# Editing a nanobody against a Riemerella phage integrase family protein

The target was a phage integrase family protein from Riemerella, possibly a single domain of it.

Target sequence: MKNKIILDNKIIDYVCQELRDRIEKKYPPYKSYINFIYEYGCRINELFDFRISYNAEINKVEIIPQKKNNTRILEVTKPEVLKWIEEINMTQPLFHLNKRNLQRIIEVEMPINGLMCGNKKIGGHIFRHNYIKKMEEKGYSIEKMDLIMGYTTQSVANTYAVSEIYYKN

Starting nanobody, numbered sequentially along the chain: QVQLQESGGGLVQAGGSLRLSCAVSGIDFSKALLYWYRQAPGKQRELVAIILGDGTSAYADSAKGRFTISRDNTKNTVYLQMDNLKPEDTAVYYCNALPKGELYWGQGTQVTVSS

In silico complex, binder last:
């Protein structure tokens, strides 16, 4: 309760970029994974089990959600995305590249220790929070953000993902 | 290699002011996230203030309204202006910078606030 520091979205995005850059450099096999999660704000679990694809017929990125939500159908934001998807899917069979290890790496490499969301340490969810906040800053309506996130019964307005991130002293 | 040098601490009476400085080298200062921590005797180190390259900043509740973090990108220096100092502010103050983070702790600068 006491000694909370509410962090501005720009600071959180900087932390996300630093976290991405550290993991890209120190753990090269995860490079495409961490770049993709930064770009699209999916859950860590959604990077695995072939949930991510490129649909060439419509030139879109598709993410099959872990939860009972709609498939996210997203713009290709830059050319590198297609290479990231290819590398993620090509490396899926490698047993040492798994969701639990990536979760641990994110916790270990978090640039600022003590970041919280709700009553829990924030881990890979920091990327999802950051993605939603960027959409808010662009002026997207709640309805549009819900569509982009694939939410059906859940909404951006009510999700844990929009709780403030704070530093706990 | 990253170097951080804190200065500006000292002894001051309650209600007084101090300005801490931290000279930073070895990183792209203009893009760095800069912050001040402090550690009082017998307590854990706590974050006091944080500032991004564009001036976006955040403060611990204990510092709000009394402390101001600022940066001078031409001098690669971050500042902590501390006003209306209280005995509870007595601590060693440390600066730090991302992208390099926790591995680059300096000696700190002692701030002692007497009653």

Nothing was tested at the bench: all structures and effects on binding are computed predictions.

## Trial 1: A32->I, L33->V, D54->N

The first trial combined A32->I and L33->V in CDR1 with D54->N in CDR2, and ranked far below the starting design, which remained the baseline. The variant could not be placed confidently on the target. Binder L33 had packed against I11 and Y14 on a target helix, D54 had formed a salt bridge with target K10, and A32 had only grazed Y14. Shortening the leucine, removing the charge or crowding position 32 could each have contributed.

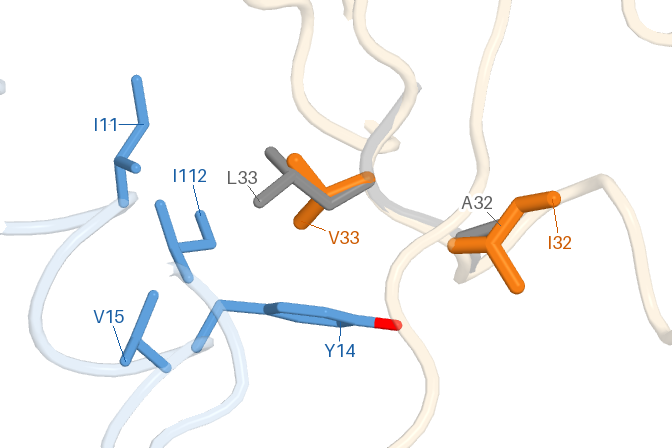
L33->V and A32->I, overlaid on the earlier pose near target I11, Y14, V15 and I112, with old side chains gray, new ones orange and target residues blue. These views use one predicted model apiece and draw its polar contacts as dashes; the text goes by what most predictions agree on, which may be fewer bonds.

## Trial 2: K31->R

With K31->R in CDR1, predicted binding was essentially unchanged, and the baseline stood. Both lysine and arginine hydrogen-bonded to target Y14 through the binder's backbone, a contact that need not depend on the side chain.

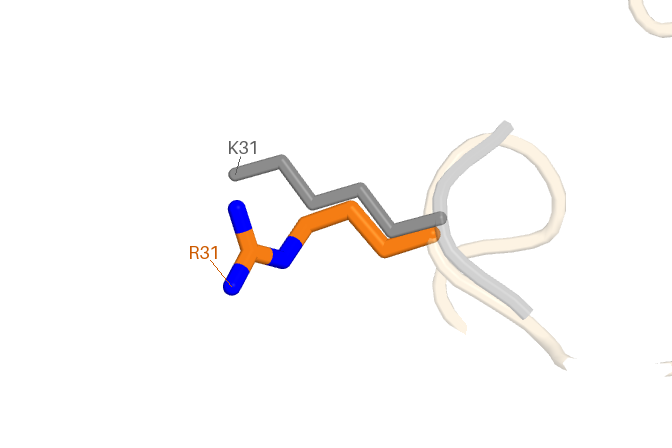
K31->R, with no target residue near enough to draw.

## Trial 3: Y35->W, S57->D, A58->S, G101->A

The edits Y35->W, S57->D, A58->S and G101->A together ranked higher and became the baseline. The clearest change was in CDR2. Binder A58 had only brushed the target, whereas S58 hydrogen-bonded to the backbone of target I6 and D8 and packed against L7. A small hydroxyl suits such a site because it can reach exposed backbone while adding little bulk.

Binder W35 made no steady contact, D57 and A101 stayed at the margins, and L98 lost its packing on target I112. The serine offered a plausible explanation for the gain, but it was not tested alone.

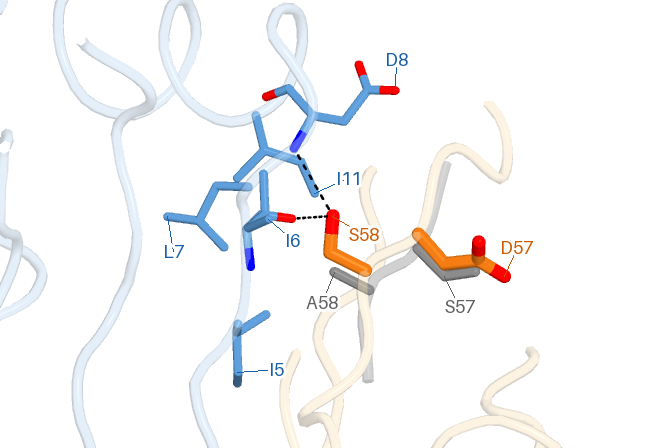
A58->S and S57->D beside target I5, I6, L7, D8 and I11.

## Trial 4: A32->L, Y59->P, L98->Q, P99->S

Predicted binding was much weaker after A32->L, Y59->P, L98->Q and P99->S, and the edits were dropped. No reliable pose emerged. In the baseline, binder L98 in CDR3 packed against target Y14, E18 and P111, and its backbone hydrogen-bonded to Y14. The other three positions made only glancing contact. Glutamine may have suited that packing site poorly, although adding one proline and removing another could also have reshaped the binder.

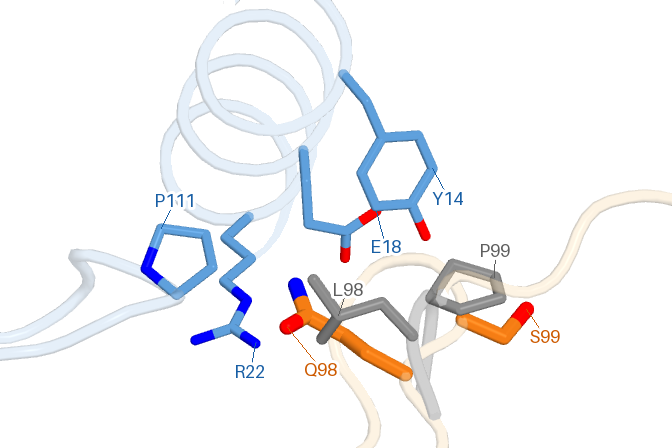
L98->Q and P99->S with target Y14, E18, R22 and P111.

## Trial 5: L103->D

The single CDR3 edit L103->D ranked higher and was carried forward. Neither residue touched the target steadily in these models, so direct contacts did not explain the improvement.

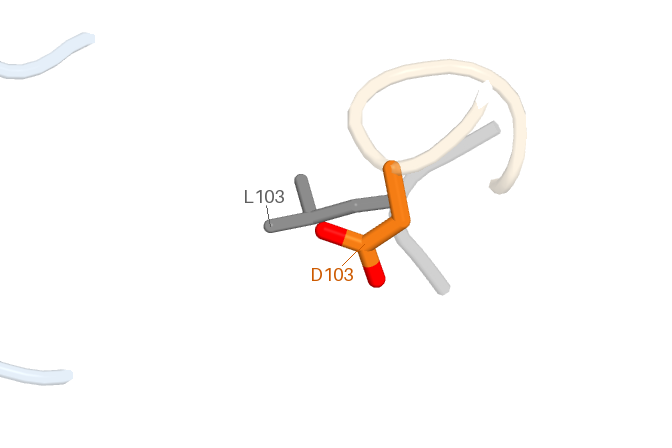
L103->D, with no target residue within drawing range.

## Trial 6: L33->Q

On its own, L33->Q ranked far lower, leaving the baseline in place. The binder's leucine had rested on target I11 and Y14, and with glutamine the complex had no dependable pose. Those target side chains offer an aliphatic surface and an aromatic ring, which probably suited a hydrocarbon partner better than an amide that needs hydrogen bonds when buried.

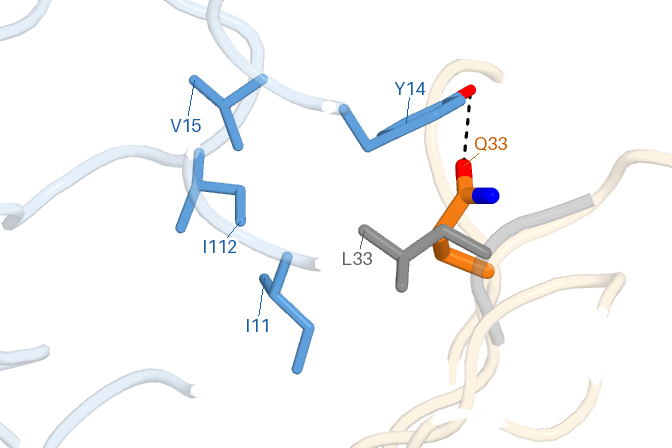
L33->Q near target I11, Y14, V15 and I112.

## Trial 7: S30->K, P99->V, K100->S

Combining S30->K, P99->V and K100->S gave stronger predicted binding and a new baseline. Binder K100 had made no steady contact, but S100 hydrogen-bonded to target E18 through its own backbone. V99 skimmed target Y14 and E18 as the proline had, and position 30 stayed clear of the target.

Elsewhere, binder W35 gained packing on target I112, L98 on E18, and S58 on I5, which binder A60 released. CDR3 may have settled more favorably along the helix, though no single edit could be credited.

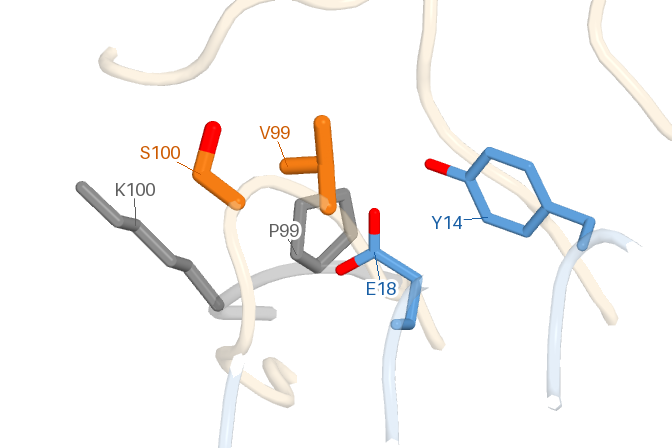
P99->V and K100->S beside target Y14 and E18.

## Trial 8: A32->I, L52->F, Y59->F

The variant carrying A32->I, L52->F and Y59->F ranked much lower and was discarded. Binder L52 in CDR2 had spanned target K10, I11 and Y14, whereas phenylalanine packed only on Y14. Binder L98 also lost its packing on Y14, and target I5 passed from binder S58 back to A60. Positions 32 and 59 remained peripheral. A rigid ring may have fitted the helix less well than leucine, but A32->I, shared with trial 1, was also a suspect.

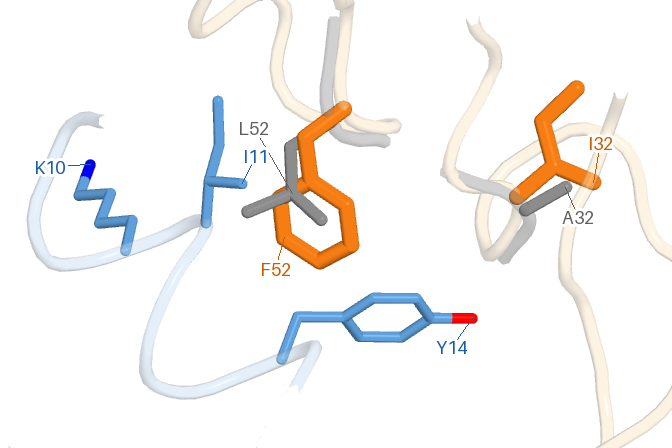
L52->F and A32->I with target K10, I11 and Y14.

## Trial 9: D28->I, K30->S, W35->Y, D103->Q

Together, D28->I, K30->S, W35->Y and D103->Q weakened predicted binding, so none was kept. By this stage, binder D103 formed a salt bridge with target R22 in the baseline. Glutamine instead hydrogen-bonded to the backbone of target P111. Binder Y35 packed on target I112 as tryptophan had, positions 28 and 30 made no steady contact, and target I5 again shifted from binder S58 to A60. The lost salt bridge was conspicuous, but this trial could not show whether it mattered.

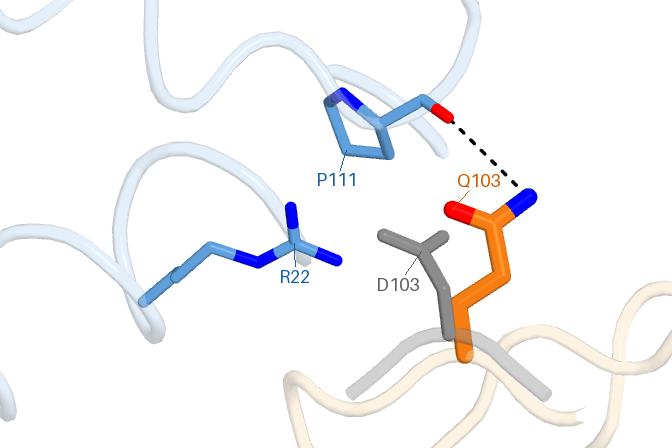
D103->Q with target R22 and P111.

## Trial 10: S58->D

S58->D ranked about level with the baseline, which kept its serine. The binder's aspartate still packed on target L7 and hydrogen-bonded to the backbone of D8, but lost the packing on I5 and the bond to I6. A small polar residue holding the L7 and D8 loop appeared to be enough.

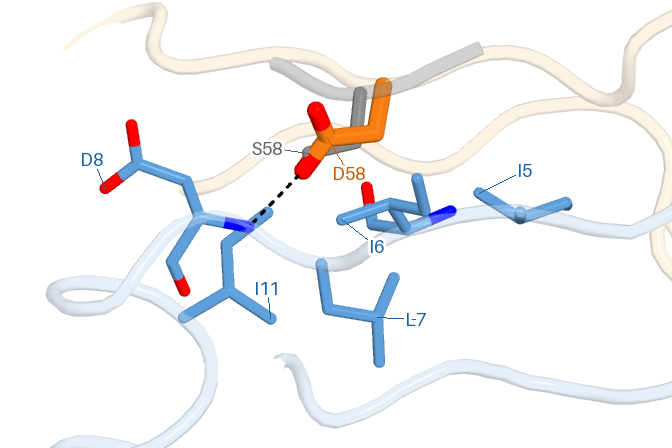
S58->D beside target I5, I6, L7, D8 and I11.

## Trial 11: K31->Q

K31->Q made no appreciable difference to predicted binding and was not adopted. The binder's backbone bond to target Y14 persisted. Since lysine, arginine and glutamine performed alike, positive charge seemed unnecessary here.

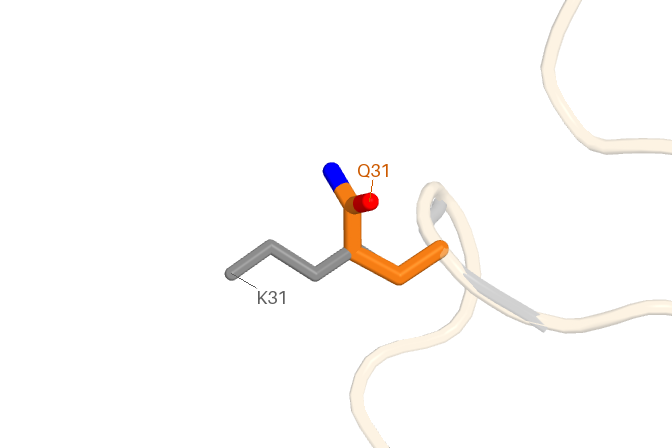
K31->Q, with no target residue close enough to appear.

## Trial 12: D103->Q

Tested alone, D103->Q left the ranking about the same, and the baseline retained aspartate. The binder again traded its salt bridge with target R22 for a hydrogen bond to the backbone of P111. Either polar contact apparently served, suggesting that the decline in trial 9 involved the edits at positions 28, 30 or 35.

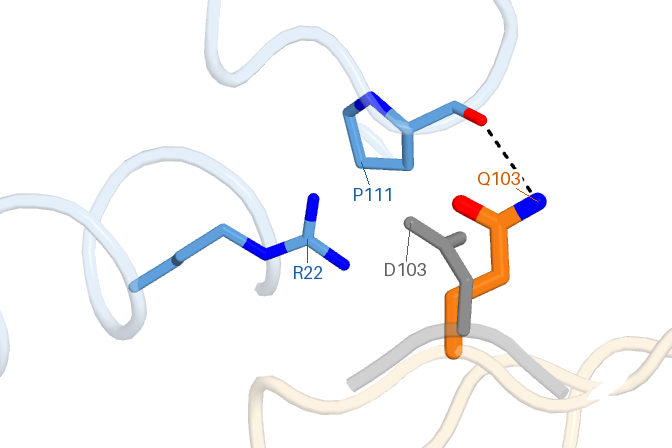
The lone D103->Q edit near target R22 and P111.

## Trial 13: L33->I, Y59->K, V99->M, D103->P

The set L33->I, Y59->K, V99->M and D103->P ranked far lower and was set aside. Binder I33 kept target Y14 but lost I11, and P103 gave up the R22 salt bridge with nothing in its place. M99 gained packing on Y14, while K59 stayed marginal. Binder T56 also lost target I11, L98 lost its backbone bond to Y14, and A60 took over I5 from S58.

Isoleucine, like the valine of trial 1, branches closer to the backbone than leucine does. Shape may therefore have mattered at position 33 as well as hydrophobicity, although neither of those edits was isolated.

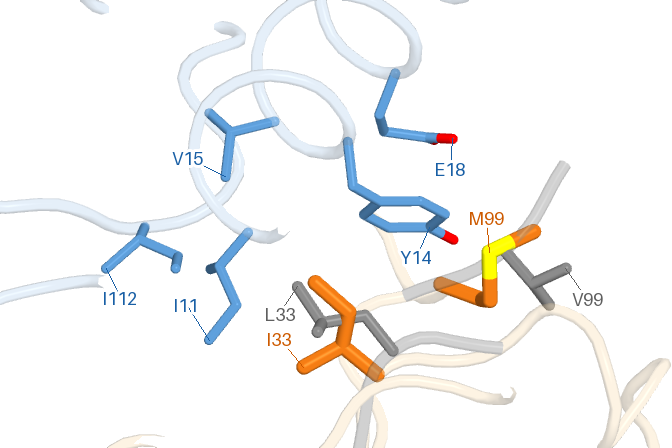
L33->I and V99->M with target I11, Y14, V15, E18 and I112.

## Trial 14: I50->L, L52->F, S58->V, L98->F

With I50->L, L52->F, S58->V and L98->F, predicted binding became far weaker, and the baseline was unchanged. The variant's position on the target was uncertain. Every edit altered an established contact: binder I50 on target I11, L52 along the helix, S58 at the strand and adjoining loop, and L98 between Y14 and P111. Valine also lacks the hydroxyl that let serine bond to the target backbone. The cost could not be divided among them.

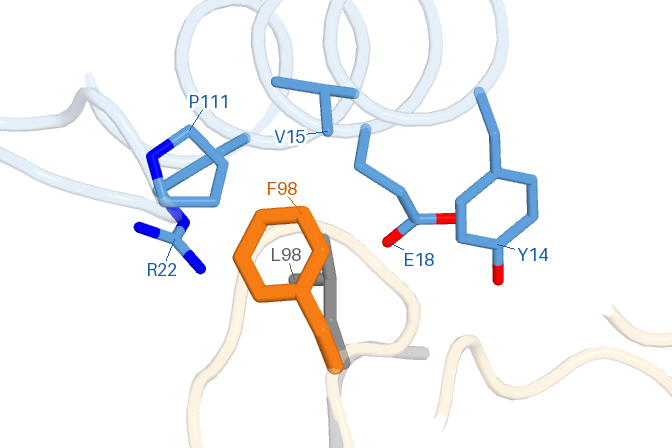
L98->F overlaid on the earlier pose, with target Y14, V15, E18, R22 and P111.

## Trial 15: I50->M, L52->A, L98->F

A variant with I50->M, L52->A and L98->F ranked far beneath the baseline and was not carried forward. It too lacked a trustworthy pose. Alanine at binder position 52 was probably too short to cover target K10, I11 and Y14, and methionine changed the shape presented to I11. However, this trial and the previous one shared L98->F, which might have accounted for both results.

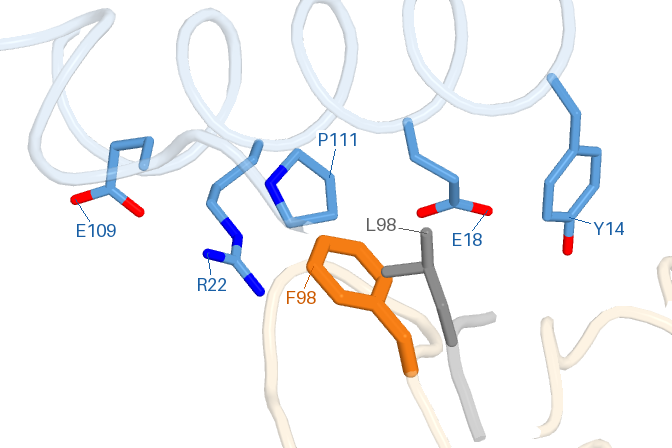
L98->F with target Y14, E18, R22, E109 and P111.

## Trial 16: L98->F

By itself, L98->F made predicted binding much weaker, so leucine stayed. Binder F98 preserved the backbone bond to target Y14 and the packing on P111, but no longer packed on Y14 or E18. Binder W35 lost target I112, and I5 moved from binder S58 to A60.

The site seemed to need leucine's compact, nonpolar shape, consistent with the glutamine variant in trial 4. Because this edit was so costly alone, trials 14 and 15 said little about their other edits.

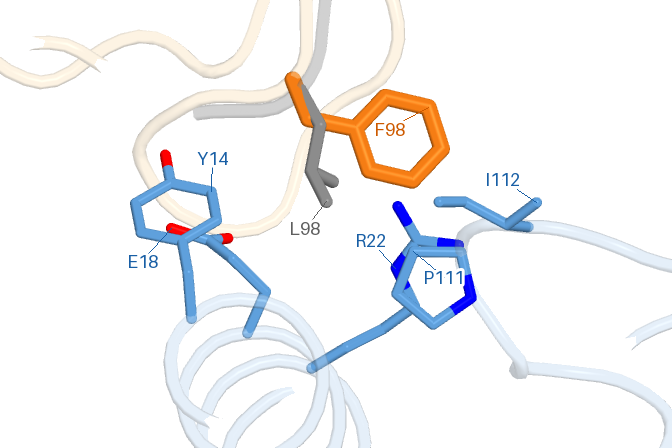
L98->F near target Y14, E18, R22, P111 and I112.

## Trial 17: K31->Y, S58->D, A101->W

K31->Y, S58->D and A101->W together ranked far lower, and the baseline held. No convincing complex was predicted. In the baseline, binder A101 packed against target D21 and R22, with its backbone hydrogen-bonded to E18 and R22. So close an approach may have left no room for tryptophan. S58->D had been neutral alone, but K31->Y could not be excluded, since no aromatic residue had been tested there separately.

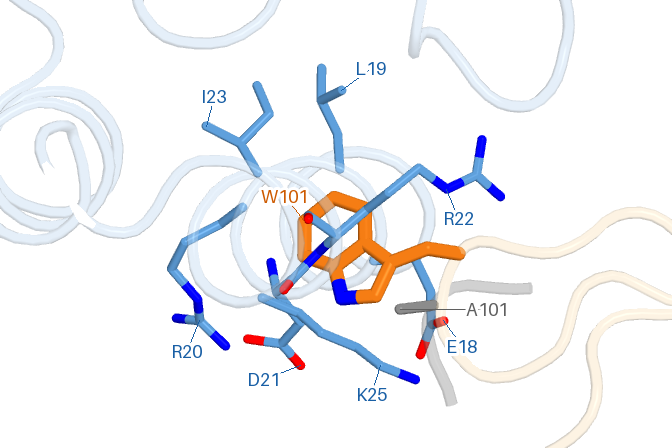
A101->W overlaid on the earlier pose, with target E18, L19, R20, D21, R22, I23 and K25.

## The final design

The best design was the baseline set in trial 7. It ranked far above the start and had a confidently predicted interface. It carried S30->K, Y35->W, S57->D, A58->S, P99->V, K100->S, G101->A and L103->D.

Final sequence: QVQLQESGGGLVQAGGSLRLSCAVSGIDFKKALLWWYRQAPGKQRELVAIILGDGTDSYADSAKGRFTISRDNTKNTVYLQMDNLKPEDTAVYYCNALVSAEDYWGQGTQVTVSS

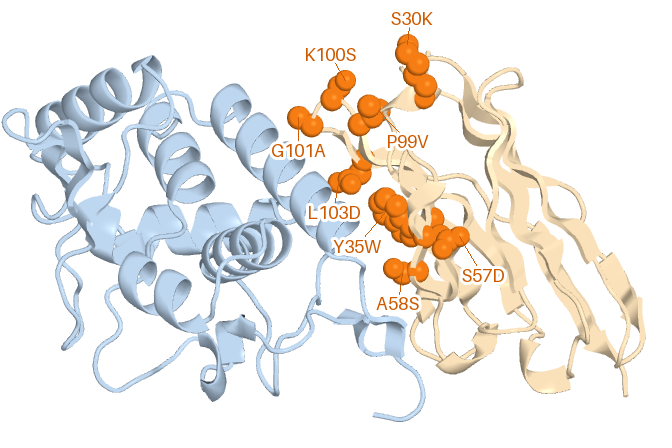
The final complex, with the target pale blue, the binder pale orange and side chains that differ from the start as orange spheres.

## What this target wants from a binder

The predictions favored a close-fitting aliphatic surface against target I11 and Y14, supplied by binder L33, I50, L52 and L98. The evidence was firmest at positions 33 and 98, where single edits to glutamine and phenylalanine, respectively, sharply weakened predicted binding. Positions 50 and 52 were changed only in combinations, as was D54, which paired with target K10.

Around that core, the models favored a small polar residue at binder position 58 to meet the target backbone at D8. CDR3 lay along the helix, with small residues at 100 and 101 making backbone hydrogen bonds and E102 pairing with target K25. Position 103 accepted aspartate or glutamine, and aspartate outranked leucine. Position 31 worked through its backbone and tolerated all three long polar residues tested. Binder W35 packed on target I112, and the unedited framework residues Y37, E46, L47, D61 and S62 engaged target N3, K4, I5, Y167 and N169.

The predictions argued most clearly against a polar side chain at binder position 33 and an aromatic ring at 98. Larger residues at 32 or 101, and any replacement of L52 or Y59, appeared only in multi-edit variants that ranked far lower, so they warranted caution without being individually ruled out.